Editing a minibinder against an Acidobacteriota anti-sigma factor antagonist

The target was the anti-sigma factor antagonist from an Acidobacteriota bacterium.

Target sequence: MLEIKKEQVEPDIVVLHLSGRIGMGRTAEDLESAIQDLIQQNVSKVIVDLADVQRVDSTGFGTLVTSSQKLKRLSGEMRVVGAHGVVEEIAHSSQIPRIVPFHATLADAVAAFHSA

Starting binder sequence: SPYTPIIEALERAMKAVVHQAREAEDRGGREADRLKERLLRRHARFLKRLIKNIYLRMAEEAREAARQ

In silico complex, binder last:
């Protein structure tokens, strides 16, 4: 199961607060659809909050990578916050942070958008 | 393709993990080395699936572009 809550933190920055697991069932499709909806609303600066996410499999990470590339093509970016436990370990050992920037906190990710 | 450098980086990471798994296998005979090899090969399969997912998205985008 995956729950997605949207929060606009600045006029051009939206946070997707994720809860549960990403990759099984329709969860990766739900995440992709949420990001596509933001793109259609002309939002291309997206923070994905994994603080309440226990697992991300290869399909879930694939969705994060490909959605990040879509946002970059629109002169935007995806940033990830709150990764922990096994999710953080797998992401780092798979070099995902080299592709999609990771930050410890939401405030750090927002500050990174301001410095970019 | 904007995916090409990402796929190349992931392929390099996968080859490094496979290499480490082979080193653990070559040292093998002890249970700790066999466990390490199994975990490394599981990680390599994870990377292979990730790369496949990215290739599938590339193929979808190419088909969409051809319809334009």

All structures and binding effects here were predicted from computer models rather than measured.

The first design combined A9E, A13Q, R45K and F46L, and was predicted to bind far more weakly than the starting binder, which remained the template. No reliable pose emerged. Of the original residues, only F46 on the binder's second helix had made substantial contact, against target D57, S58, F61 and I90. Shrinking it was a plausible cause, but the edits could not be separated.

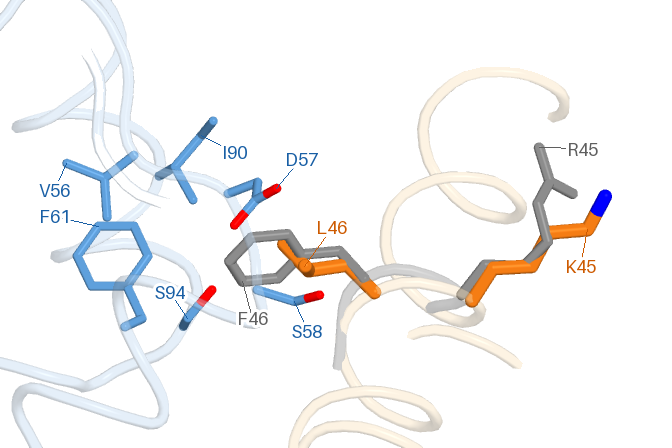
F46L and R45K laid onto the earlier pose near target S58, F61 and I90, with old side chains gray, new ones orange and target residues blue. Here and below, any dashes link polar atoms that lie close in one sampled model; a bond that most other predictions lack is treated as absent in the text.

A9L alone was a large predicted gain for binding. The alanine, on the first helix, had made no consistent contact, whereas leucine reached target Q95, R98 and I99. It probably buried nonpolar surface against I99 and the aliphatic parts of the polar side chains. This design became the template.

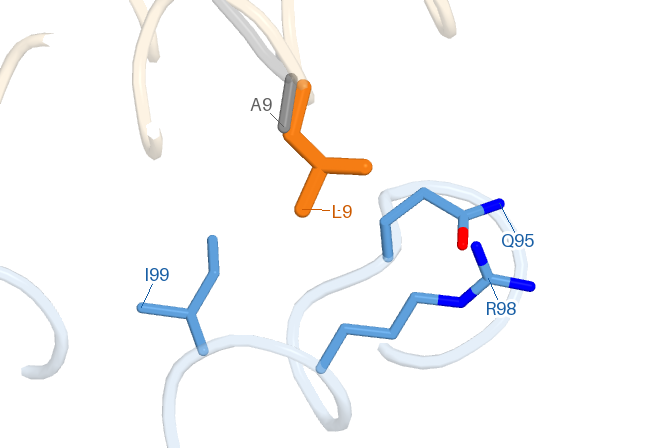
A9L with target Q95, R98 and I99.

Under L9K, the modelled interface became much weaker. Lysine lost Q95 and only grazed target R98 and I99. The likely cost was the hydrophobic packing, perhaps compounded by a positive charge near R98. Leucine stayed.

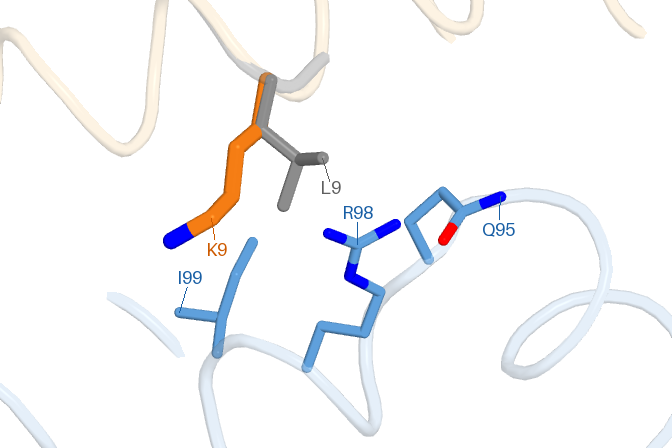
L9K with target Q95, R98 and I99.

With F46Y, the template was predicted to remain the better binder. Tyrosine hydrogen-bonded to the target backbone at V56, D57 and S58, and binder H43 picked up packing on S94, but the ring no longer lay against F61. Burying a hydroxyl means stripping its water, and the new bonds apparently did not repay that and the lost aromatic contact.

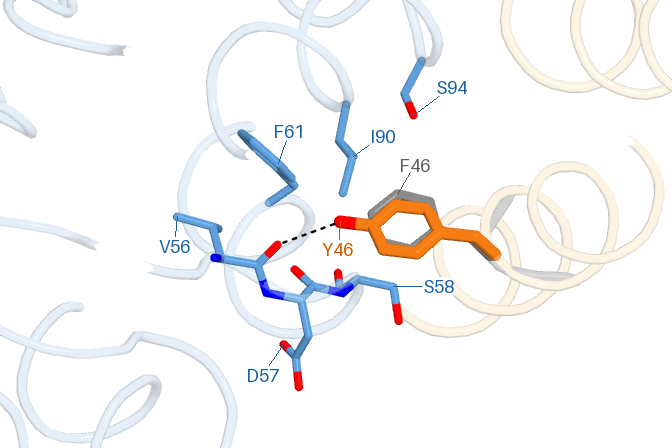
F46Y with target V56, D57, S58 and F61.

Edited by R49K, the binder was expected to hold the target about as strongly. Both side chains merely brushed target S58, so exchanging one positive residue for another on this edge of the second helix changed little. Arginine was kept.

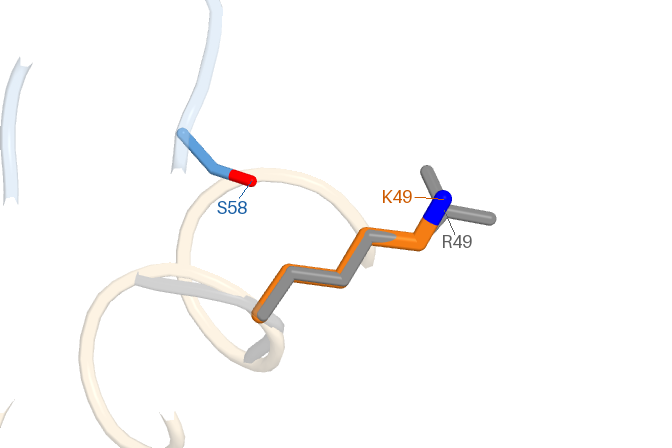
R49K with target S58.

The A13V design came out as the stronger predicted binder. Alanine had scarcely reached target Q95, while valine settled against both S94 and Q95. One helical turn from L9, the extra methyl groups seemed to extend the same patch of packing. V13 went into the template.

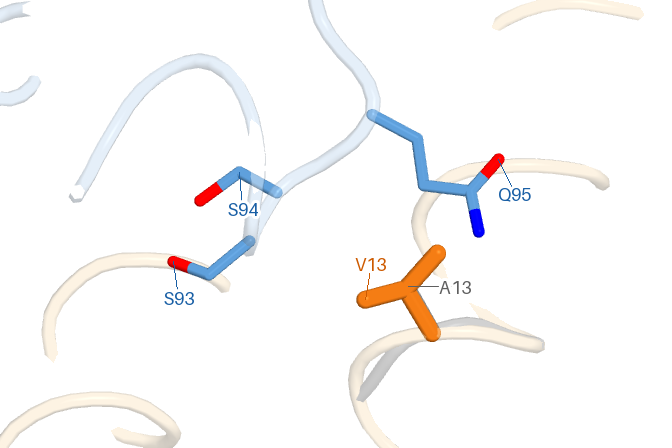
A13V with target S93, S94 and Q95.

A16R, another turn along, was essentially neutral in the prediction. Alanine had no stable contact, and arginine only skimmed target S93 and Q95, suggesting a position too peripheral to help. A hydrogen bond from binder N53 to the S58 backbone also appeared, without evident benefit. The edit was dropped.

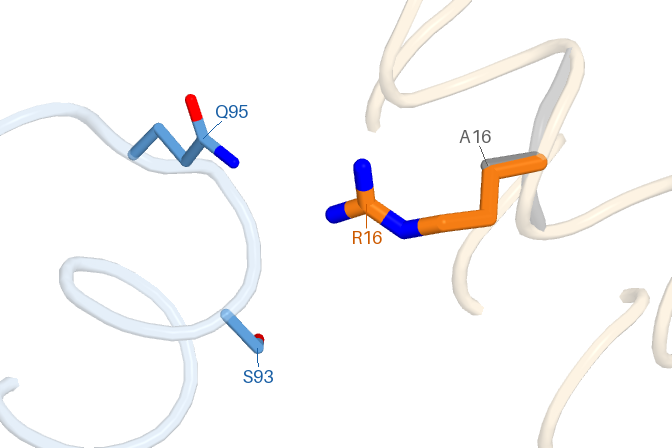
A16R with target S93 and Q95.

Under F46L, now on its own, the computed interface weakened. Leucine kept target S58 and I90 but lost D57 and F61, and the salt bridge from binder R57 to target E32 also disappeared. Like tyrosine, leucine had given up F61, which suggested that this contact was part of phenylalanine's advantage. F46 stayed.

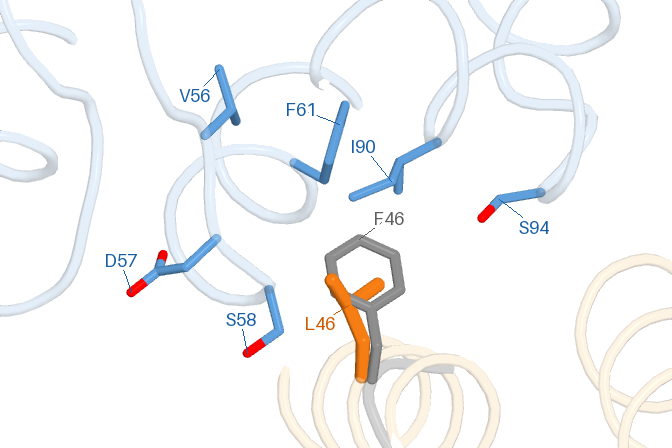
F46L with target D57, S58, F61 and I90.

Against a design carrying F46W, R49D, L50E and N53H, the template was by far the better predicted binder. The variant had no dependable pose. F46 and L50 had both rested on target F61, while R49 and N53 had lain lightly near S58. A bulkier ring and a carboxylate beside F61 could each have been disruptive, though neither was tested alone.

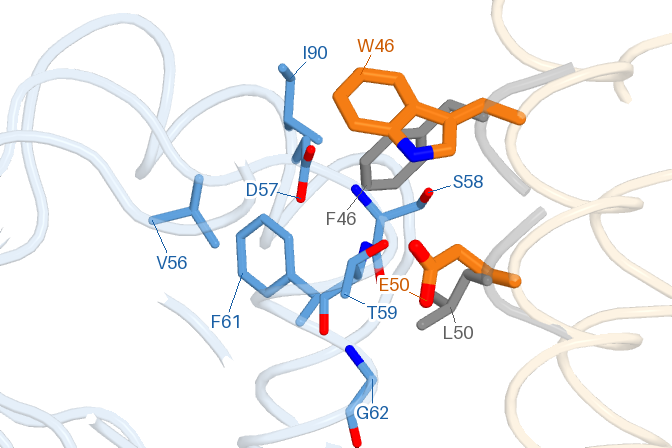
F46W and L50E laid onto the earlier pose near target S58, F61 and I90.

Edited by Y3F, L10Q, F46K and R57H, the binder was expected to bind much less strongly, and again it could not be placed with confidence. In the template, Y3 had packed on target T66 and Q69, L10 on I99, and F46 on the F61 patch, while R57 had paired with E32. Making hydrophobic positions polar while removing a full positive charge probably undermined both helices' contacts. None of the edits was retained.

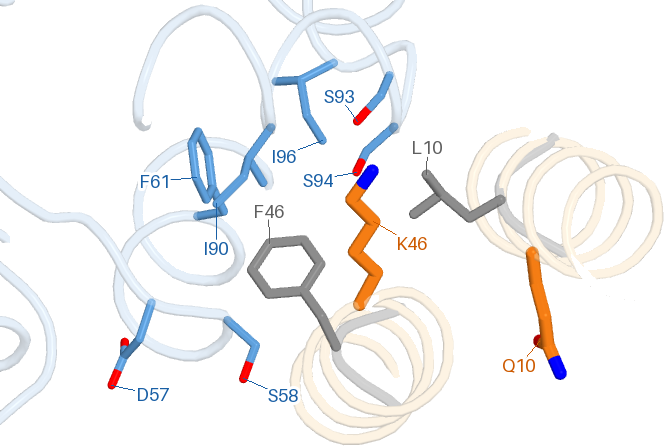
F46K and L10Q laid onto the earlier pose near target F61, I90 and I96.

The L9I design was predicted to be neither clearly stronger nor weaker. Isoleucine packed on target R98 and I99, as leucine did in the template, and the N53 bond to the S58 backbone reappeared. Set beside alanine and lysine, this suggested that nonpolar bulk mattered more here than branching. The template kept leucine.

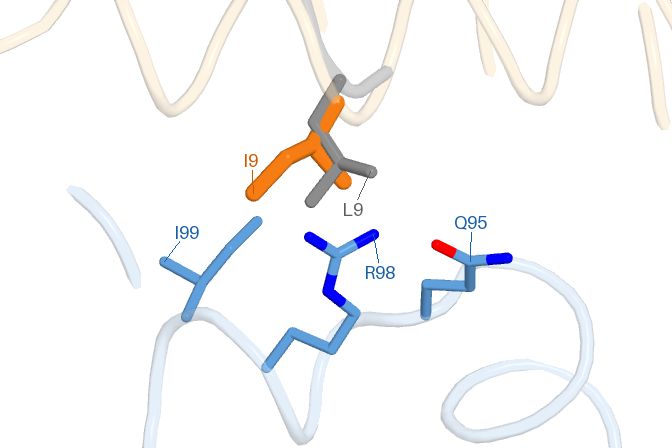
L9I with target Q95, R98 and I99.

Together, Y3I, I6T, L9R and H43Y were a large predicted loss, with no credible pose. Binder Y3, I6 and L9 had covered a target surface spanning V65, T66, Q69, R98 and I99, and H43 had hydrogen-bonded to S93 and S94. L9R recalled the earlier lysine, but smaller side chains at 3 and 6, or a larger one at 43, could also have contributed. All were discarded.

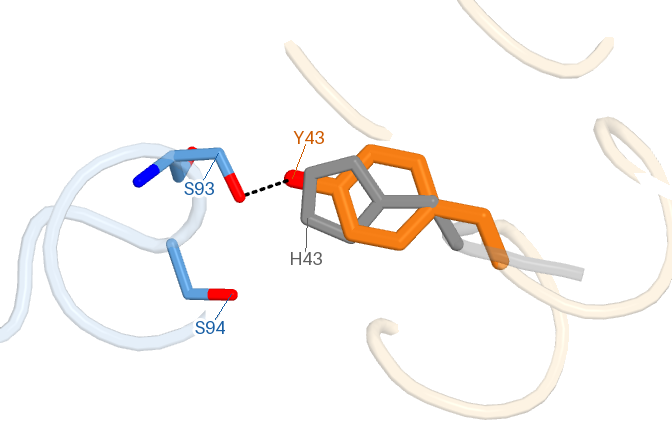
H43Y with target S93 and S94.

Under N53Q, the modelled interface stayed about as strong. Asparagine, on the second helix, had made only glancing contact with target S58 and T59. The longer glutamine packed on T59, apparently adding too little to matter, and was not adopted.

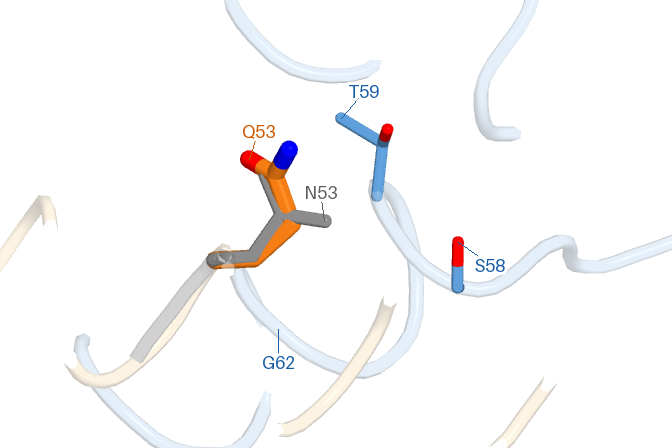
N53Q with target S58, T59 and G62.

With N53T, the template was again roughly matched in predicted binding. The short, branched threonine packed on target G62 instead. The position evidently accepted different neutral polar side chains, none with a clear advantage, and asparagine remained.

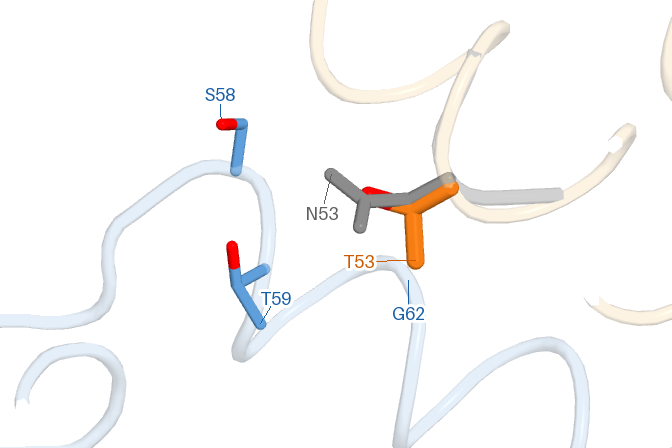
N53T with target S58, T59 and G62.

Edited by H43N, the binder was expected to bind less strongly. Like histidine, asparagine packed on target S93 and hydrogen-bonded to S94, and it bonded to the S93 backbone. Binder F46 also gained packing on S94, and N53 gained hydrogen bonds to S58. These contacts did not explain the loss. The template kept histidine.

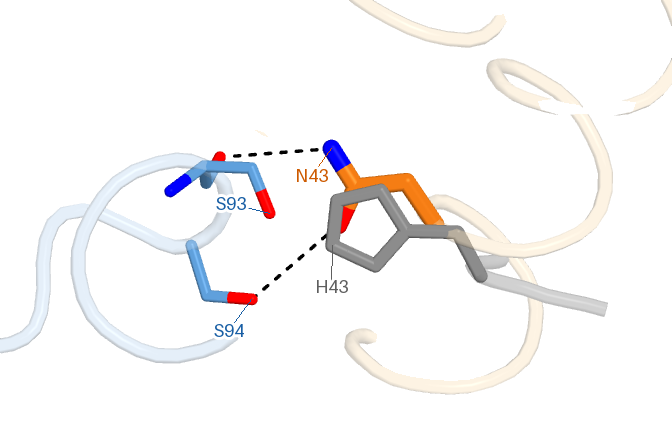
H43N with target S93 and S94.

The design combining P2I, I6A, L10F and E61D was the stronger predicted binder and became the template. In the N-terminal loop, proline had hardly touched target Q69 and R73. Isoleucine packed on both and on K70, and its backbone hydrogen-bonded to Q69. On the first helix, I6A gave up V65 and Q69 but kept I99, while L10F moved from I99 to V65 and I96, so the smaller residue may have made room for the ring. On the second helix, E61D switched its salt bridge from target R73 to K70, N53 gained hydrogen bonds to T59 and the S58 backbone, and I54 added packing on T66. No single edit could be credited.

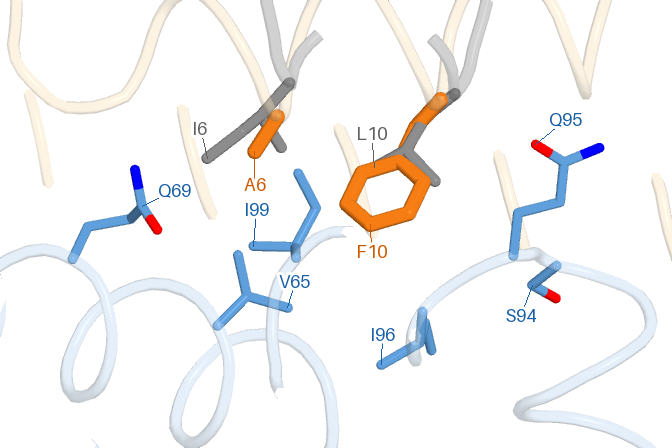
L10F and I6A with target V65, Q69, I96 and I99.

That design was the best overall, carrying P2I, I6A, A9L, L10F, A13V and E61D. It had a confidently modelled interface and was predicted to bind far better than the starting binder.

Final binder sequence: SIYTPAIELFERVMKAVVHQAREAEDRGGREADRLKERLLRRHARFLKRLIKNIYLRMAEDAREAARQ

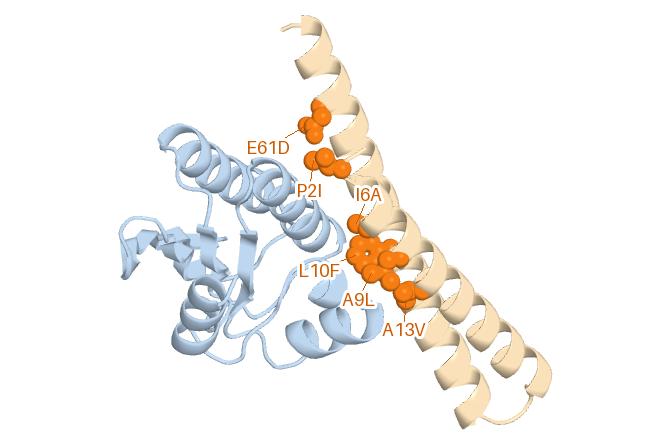
The whole final complex, with the target pale blue, the binder pale orange and side chains that differ from the start as orange spheres.

For this target, the predictions favored nonpolar packing from both binder helices. On the first, that meant leucine or isoleucine at 9 against target R98 and I99, and valine at 13 against S94 and Q95. I2, A6, F10 and D61 were favored only as a set. On the second helix, the preferences were phenylalanine at 46 against target F61 and I90, and histidine at 43 beside S93 and S94. Binder Y3, L47, L50 and I54 supplied further packing and R57 paired with target E32, though none was varied alone. Positions 16, 49 and 53 tolerated the single polar edits tried but gained nothing clear.

The predictions argued against lysine or a side chain as small as alanine at 9, tyrosine or leucine at 46, and asparagine at 43. Combinations that put charge into the hydrophobic contacts also fared badly, and extra hydrogen bonds were no reliable sign of stronger predicted binding.